# Exploring substitutions in an antibody against a histidine kinase

The target is a histidine kinase from Erysipelotrichales, possibly a single domain of the full protein.

Target sequence: MQEIAMNILDIAYNSIKAKADLIKIIIYDSSKVNIIKIEIIDNGTGMDQETVKKVINPFYTTRTTRKVGLGIPMFKENIEATGGKFSIESTIGKGTVVTGEFVKNHIDTPPMGNLIDTIVTLIQANDKIDYLFKYTNDDFEFILDTKEIKQILDGVAINLPEIIIWLKNYIKEGLHK

The binder is an antibody Fv, with each chain numbered sequentially.

Starting design: VH: QVQLQESGPGLVKPSETLSLTCTVSGFTLKYYDLHWVRQAPGKGLEWLGVIDLFERIFYNTPFTSRLTISVDTSKNQFSLKLSSVTAADTAVYYCARDGLGVIKHWGQGTLVTVSS VL: EIVLTQSPDFQSVTPKEKVTITCRASQSVDYQLHWYQQKPDQSPKLLIKHISILVSGIPSRFSGSGSGTDFTLTINSLEAEDAATYYCQQDYSSIRTFGQGTKLEIK

Here is the predicted structure of the unmutated complex.
């Protein structure tokens, strides 16, 4: 069973393939409520309801769903194995929202994994896409907005090696609480 | 410190558009859910709508044809417009922001009276 | 639309009493039920989030309980400053709703 960070990466790659130029990844990680909630939203091409039904089933593929791969059905399966809740909403021309909610203390709930590597890999994959990452737990929130970072960089590419090293440390400090 | 302040005309004529602005400080608008709530004199709280951090907008069902919520991040403001008002729209109007997913930070409220 | 029905609408109470206010949802709202206090001429104030989680700075005499469709706000030893109107609120739906309110007065 994949770590949650790998599920996030797989789902966000679908947003890239859907031609999104804005991807938001929202994580609510609460021991008090006993949930880990993941929301991934894009402004890509979107899907009609028939295509949505097909992409959540790992046994069916079409020409229109091949770009999505198995990220969505694996995410759904991982969540439902913990008694959690999964949903997907999509509209052609507007984009897609994928929502998953794990029961945090369930024995089958996978570890969060390496969020730093997931975030950095997404930024490296396409430097023209803007990302908003928001991690919230019972004690604090951490926000990374790559559009704001790009404005500070003033034309320097966000995916240069020196910038990536800086980003890894910045995210590590923000999540190390 | 997180602060929200409603502003706009206190008196609006029937059939016109009620327009309010919420000016914020201590946070960046686009990272939070932003709500409007009202309270008619002597009545309970009535949720009007939200613009979430995904920029999705949800309106309370009776208001879907009359209500517009918008954000101006350059001015640290978000706004409410309610068209075709009647005396039933007389209320204290609140803007609010979430804290960890739950409505938590409220403005002080502004009374809008709809009268000829 | 998820309707929240509070009981009672009004209660006149003596200081030091235990006060119980109920909120019933027209359908399950899972864990997404919150309680607010509003004093006259003031903005609402969040007391309890997610059924039972006391917000920082709120006195420990306030507590919340319940599940599914039936929820309770309890004030264990009422203080004079607790005279206010109390609202439950759900955000299980993208369309949020408040209960009609319960007004507490001190005798």
């Amino acid at each position: 069973m994949q770590e949650i960070a790998m599920n996030i990466l797989d789902i966000a790659y679908n947003s890239i393939k859907a031609k999104a130029d804005l991807i938001k990844i929202i994580i609510y990680d609460s021991s008090k409520v006993n949930i880990i909630k993941i929301e991934i939203i894009d402004n890509g091409t979107g899907m009609d309801q028939e295509t949505v039904k097909k992409v959540i089933n790992p046994f069916y593929t079409t020409r229109t769903t091949r770009k999505v791969g198995l990220g969505i059905p694996m995410f759904k399966e991982n969540i439902e194995a913990t008694g959690g809740k999964f949903s997907i909403e999509s509209t052609i021309g507007k984009g897609t929202v994928v929502t998953g909610e794990f029961v945090k203390n369930h024995i089958d709930t996978p570890p969060m994994g390496n969020l730093i590597d997931t975030i950095v890999t997404l930024i490296q994959a396409n430097d023209k896409i803007d990302y908003l990452f928001k991690y919230t737990n019972d004690d604090f929130e951490f926000i990374l907005d790559t559009k704001e970072i790009k404005q500070i960089l003033d034309g320097v590419a966000i995916n240069l090696p020196e910038i990536i090293i800086w980003l890894k440390n910045y995210i590590k400090e923000g999540l190390h609480k | 410190q997180v602060q929200l302040q409603e502003s706009g005309p206190g008196l609006v004529k029937p059939s016109e558009t009620l327009s309010l602005t919420c000016t914020v400080s201590g946070f960046t608008l686009k990272y939070y859910d932003l709500h409007w709530v009202r309270q008619a004199p002597g009545k309970g709280l009535e949720w009007l709508g939200v613009i979430d951090l995904f920029e999705r907008i949800f309106y309370n069902t009776p208001f879907t044809s009359r209500l517009t919520i918008s954000v101006d991040t350059s001015k640290n403001q978000f706004s409410l417009k309610l068209s075709s008002v009647t005396a039933a729209d007389t209320a204290v109007y609140y803007c609010a922001r979430d804290g960890l997913g739950v409505i938590k930070h409220w403005g002080q409220g502004t009374l809008v009276t709809v009268s000829s | 639309e998820i309707v929240l029905t509070q009981s009672p609408d009004f209660q006149s109470v003596t200081p030091k009493e235990k006060v119980t206010i109920t909120c019933r949802a027209s359908q399950s709202v899972d864990y997404q039920l919150h309680w607010y206090q509003q004093k006259p001429d003031q903005s609402p104030k969040l007391l309890i989030k997610h059924i039972s989680i006391l917000v920082s700075g709120i006195p420990s005499r306030f507590s919340g309980s319940g599940s599914g469709t039936d929820f309770t706000l309890t004030i264990n030893s009422l203080e004079a400053e607790d005279a206010a109107t109390y609202y439950c609120q759900q955000d299980y739906s993208s369309i949020r709703t408040f209960g009609q309110g319960t007004k507490l007065e001190i005798k």

The target site consists mostly of strands, where hydrophobic residues such as I26, I35, L132 and I143 lie among the charged K24, K85, E101, K134, E141 and D145. A loop adds K32 and V33, and a helix adds E148. All structures and outcomes here are computed rather than measured, with binding predicted from a model's score for the interface.

## Light D30E

Light D30, in CDR-L1, forms a salt bridge with target K85 and sits near the like charge of target E101. Glutamate keeps the charge and adds a methylene.

The mutant is far inferior to the starting design by the score, and the model cannot place it reliably. The longer side chain may misalign the salt bridge or bring the two acids closer.

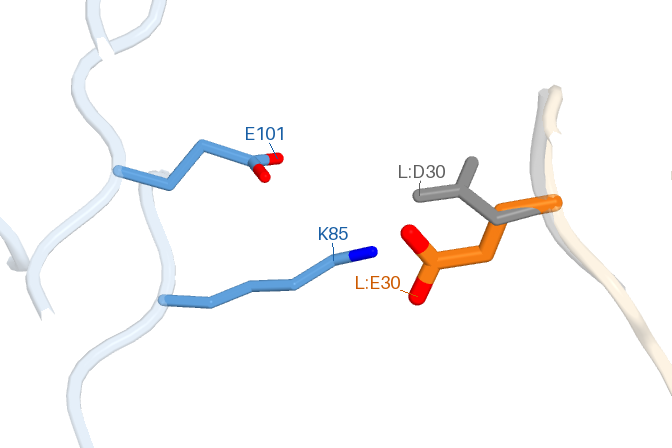
Light D30E is overlaid on the earlier pose, with the old side chain gray, the new one orange, and target K85 and E101 blue. These views use one predicted model apiece and draw its polar contacts as dashes; the description keeps to bonds found in a majority of the models.

## Heavy Y32F

Heavy Y32, in CDR-H1, rests against target E141 and hydrogen bonds to it. Phenylalanine removes only the hydroxyl.

By the score, this substitution is far inferior to the start. No dependable pose emerges, but so small a change suggests that the hydrogen bond matters.

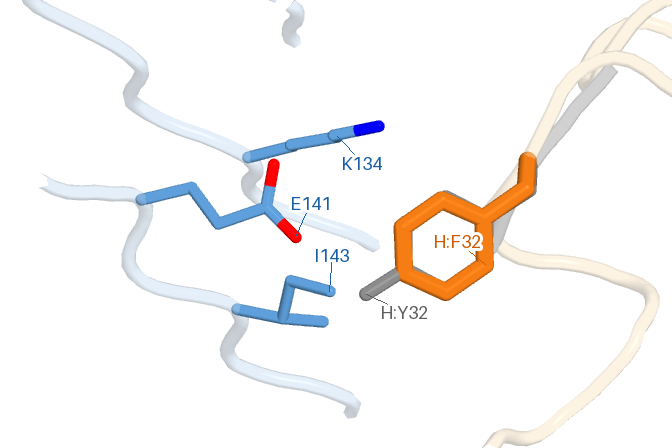
Heavy Y32F is shown with target K134, E141 and I143.

## Heavy L53F

In CDR-H2, heavy L53 lies against target I26 and makes a backbone hydrogen bond with target K24. Phenylalanine is also hydrophobic, but larger and flatter.

The result is far inferior, and its binding geometry is uncertain. The ring may fit poorly where a branched side chain sat.

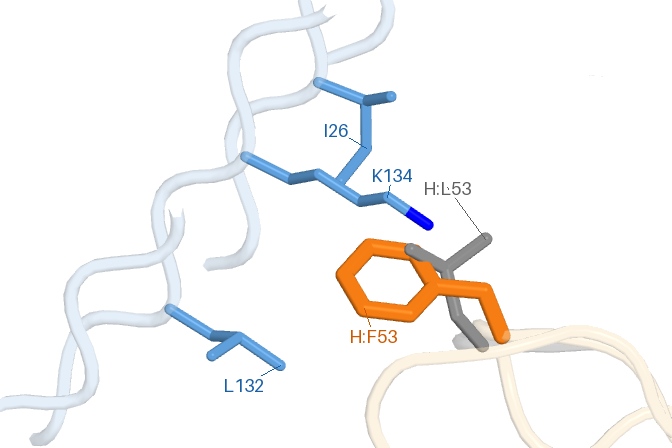
Heavy L53F is shown with target I26, L132 and K134.

## Light D30N

Asparagine preserves the size of light D30 while removing the charge that attracts target K85 and repels target E101.

The score rates this mutant far inferior, so the start remains the running best. The model finds no convincing pose. Losing the salt bridge probably costs more than relieving the repulsion gains.

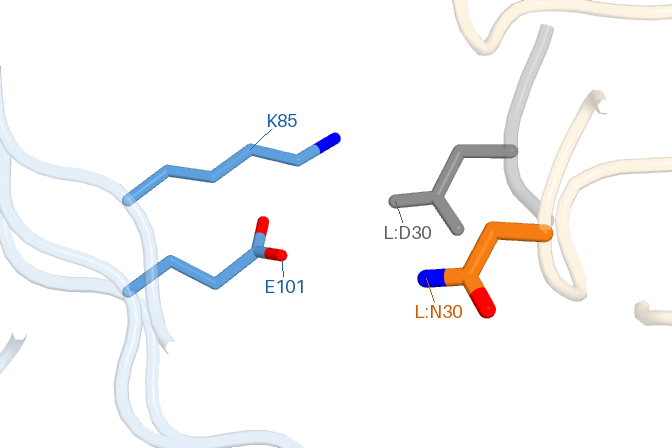
Light D30N appears beside target K85 and E101.

## Heavy Y31H

Heavy Y31, in CDR-H1, contacts target L132, I143 and D145, hydrogen bonds to D145, and makes a backbone hydrogen bond with target K134. Histidine offers a smaller polar ring.

This mutant is superior by the score and becomes the running best.

Histidine keeps all those contacts while its neighbours adjust. Heavy T28 gains a hydrogen bond to target E148, heavy Y32 meets target I143, and heavy L100 reaches target F140. Heavy K30 loses its salt bridges to target D145 and E148. The smaller ring may let the loop settle well enough to outweigh that loss.

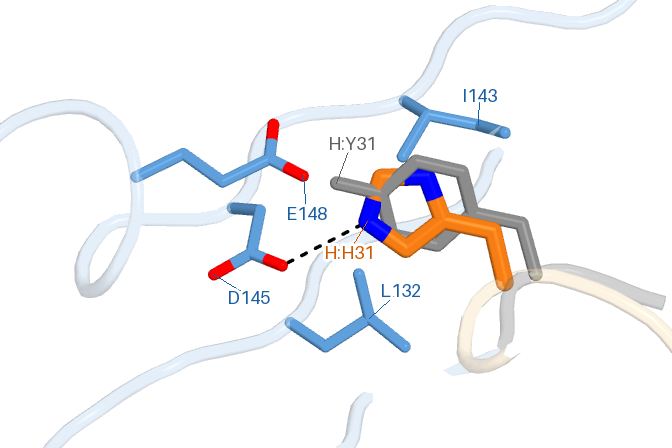
Heavy Y31H is shown with target L132, I143, D145 and E148.

## Heavy K30T/G101E

Heavy K30 now only grazes target L132, and heavy G101, in CDR-H3, has no lasting target contact. The substitutions remove a positive charge and add a negative one.

Together they are superior by the score, and both are carried forward.

Heavy T30 brushes target K24 and L132, while heavy E101 lies against target Y28. That added contact may help, as may removing a lysine near target K24, but neither substitution is tested alone.

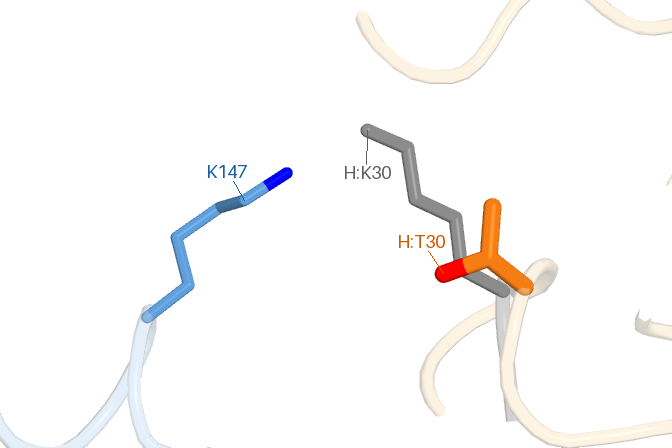
Heavy K30T is shown with target K147.

## Heavy H31Y

This substitution restores tyrosine where heavy H31 contacts target L132, I143 and D145 and hydrogen bonds with K134 and D145.

The reversion is inferior to the running best, so histidine stays. Tyrosine keeps these contacts and even adds a hydrogen bond to target E148, but the contacts gained earlier by heavy T28, Y32 and L100 disappear. Histidine's advantage thus seems to come through its neighbours.

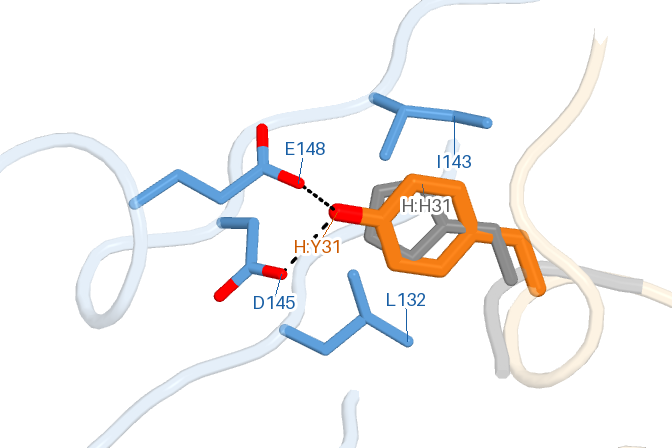
Heavy H31Y appears among target L132, I143, D145 and E148.

## Heavy H31F/light Y31W

Phenylalanine replaces heavy H31, removing the polar ring atoms beside target D145. Tryptophan replaces light Y31, in CDR-L1, which covers target V33 and I35 and hydrogen bonds to target E101.

The pair scores as far inferior and yields no reliable pose. Either substitution could disrupt a hydrogen bond to an acid, and their effects cannot be separated.

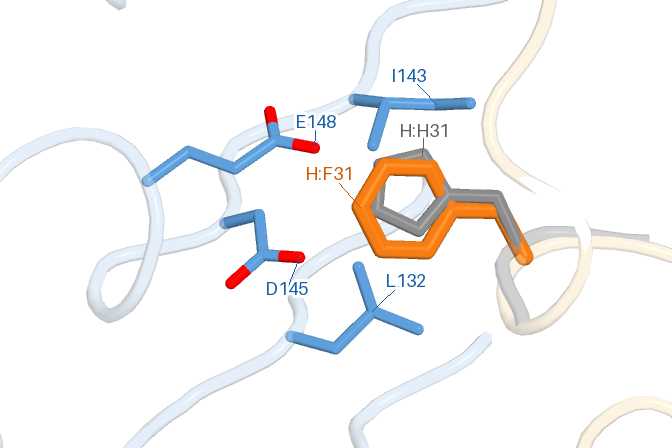
Heavy H31F is overlaid on the earlier pose near target L132, I143, D145 and E148.

## Heavy Y32K

Heavy Y32 now touches target I143 as well as its hydrogen bond partner, target E141. Lysine exchanges the ring for a flexible, positive side chain.

By the score, the mutant is far inferior. Lysine does form a salt bridge with target E141, but it sits near the positive target K134 and loses the ring's packing. Heavy H31 also loses its backbone hydrogen bond with K134. One favorable charge pair apparently cannot repay these costs.

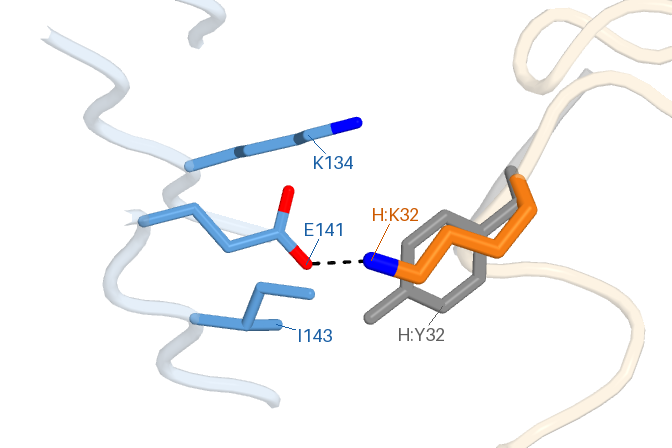
Heavy Y32K is shown with target K134, E141 and I143.

## Heavy L53F/light Y92V

Phenylalanine replaces heavy L53 beside target K24 and I26. Valine replaces light Y92, a CDR-L3 residue that only skims target K85.

This combination is far inferior to the running best. Heavy F53 retains leucine's contacts and adds target L132 and K134, but heavy F54 loses its contact with target K24. Light V92 makes no persistent contact. Since heavy L53F also fares badly alone, its bulk is a plausible cause, although light Y92V may contribute.

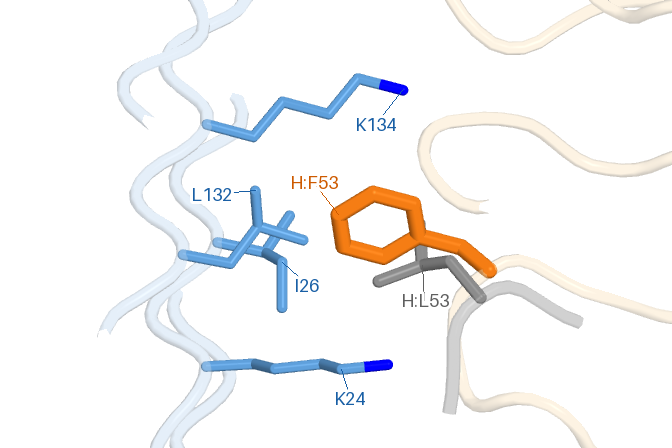
Heavy L53F is shown with target K24, I26, L132 and K134.

## Light D30Y

Tyrosine puts a large neutral ring where light D30 pairs with target K85, near target E101.

The score is far inferior, and the pose is unresolved. Taken with glutamate and asparagine, this suggests that the position needs both a negative charge and a short reach.

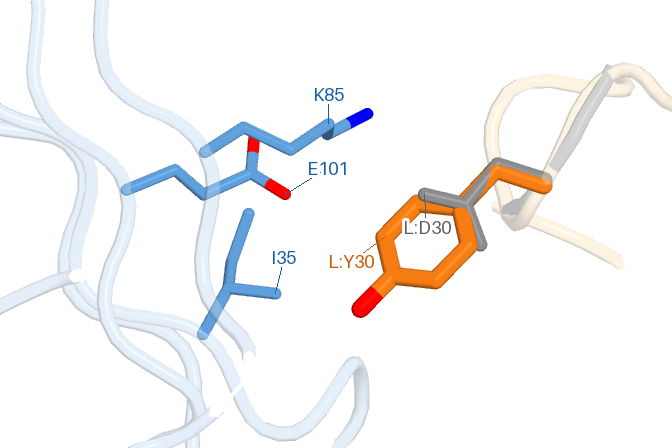
Light D30Y is overlaid on the earlier pose near target I35, K85 and E101.

## Heavy H31Y/I57L

Tyrosine replaces heavy H31 against target L132, I143 and D145. Leucine replaces heavy I57, a CDR-H2 residue with no stable target contact.

The double mutant is inferior by the score. Heavy Y31 keeps histidine's contacts, heavy L57 remains unengaged, and light Y31 gains packing against target E101. However, heavy T28 and L100 again lose target E148 and F140, respectively. The resemblance to the single reversion points toward tyrosine as the cause.

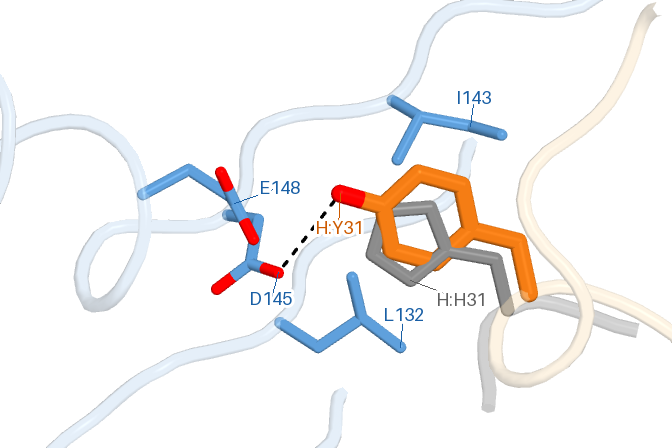
Heavy H31Y is drawn with target L132, I143, D145 and E148.

## Light Y31M

Light Y31 lies over target V33 and I35 and hydrogen bonds to target E101. Methionine is hydrophobic but has neither ring nor hydroxyl.

This substitution proves far inferior by the score, leaving no trustworthy pose. Hydrophobicity alone seems insufficient for a patch that combines nonpolar residues with an acid.

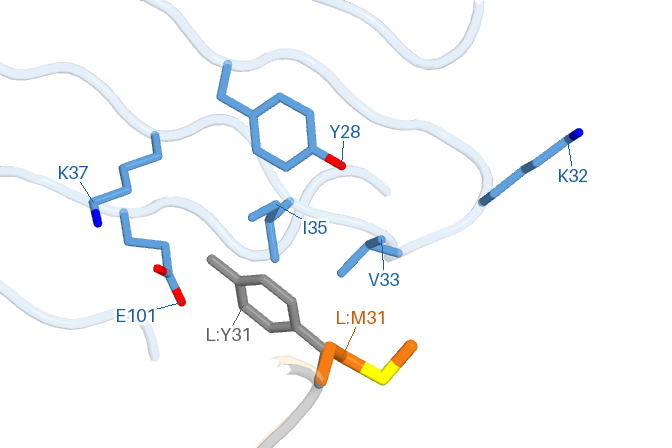
Light Y31M is overlaid on the earlier pose near target residues including V33, I35 and E101.

## Heavy I57P

Heavy I57 makes no sustained contact with the target. Proline restricts the backbone at this point in CDR-H2.

The mutant is superior by the score and becomes the running best.

Proline also stays off the target, but other contacts shift. Heavy F54 trades target I26 and E39 for L22 and D42, heavy T30 gains a backbone hydrogen bond with target K24, and heavy L100 leaves target F140. The benefit is probably indirect, arising from the loop's shape or stiffness.

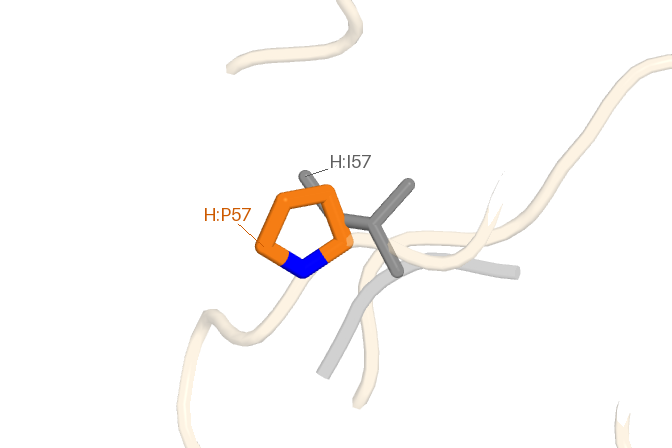
Heavy I57P is shown with no target residue close enough to draw.

## Heavy F54T/light Y92F

Heavy F54, in CDR-H2, spans target L22, K24, I41, D42 and N43, while light Y92 grazes target K85. The first loses its ring and the second its hydroxyl.

By the score the pair is inferior, and neither substitution is kept. Heavy T54 reaches only target K24 and I41, whereas light F92 still brushes K85. Reduced heavy-chain packing is the likelier explanation, though it is not isolated.

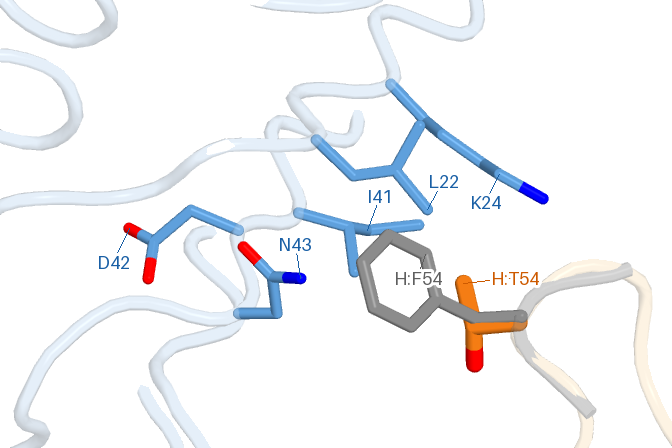
Heavy F54T is shown with target L22, K24, I41, D42 and N43.

## What the predictions favor

The overall best design carries heavy K30T/Y31H/I57P/G101E. It is far superior to the start by the score, and its interface is modelled with confidence.

Final design: VH: QVQLQESGPGLVKPSETLSLTCTVSGFTLTHYDLHWVRQAPGKGLEWLGVIDLFERPFYNTPFTSRLTISVDTSKNQFSLKLSSVTAADTAVYYCARDGLEVIKHWGQGTLVTVSS VL: EIVLTQSPDFQSVTPKEKVTITCRASQSVDYQLHWYQQKPDQSPKLLIKHISILVSGIPSRFSGSGSGTDFTLTINSLEAEDAATYYCQQDYSSIRTFGQGTKLEIK

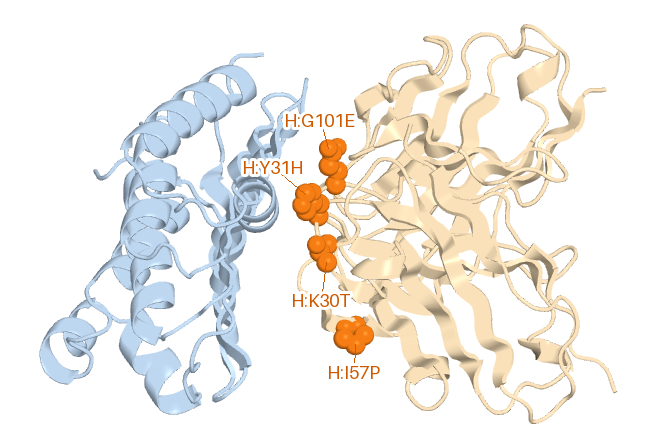
The final complex shows the target in pale blue, the binder in pale orange, and side chains that differ from the start as orange spheres.

Along target E141 to E148, the predictions favor a compact polar ring at heavy 31 and tyrosine at heavy 32, with heavy T28 able to reach E148. In CDR-H2 they favor leucine at heavy 53 against target I26, probably a broad aromatic at heavy 54, and proline at heavy 57. Heavy T30 and E101 are supported as a pair. On the light chain, they favor the short acid D30 facing target K85, and Y31 for both packing and hydrogen bonding.

The predictions disfavor an aromatic at heavy 53, lysine at heavy 32, a longer or neutral residue at light 30, and replacements for heavy Y32 or light Y31 that lack the hydroxyl-bearing ring. They also caution against gaining a contact at one position at the expense of its neighbours' contacts.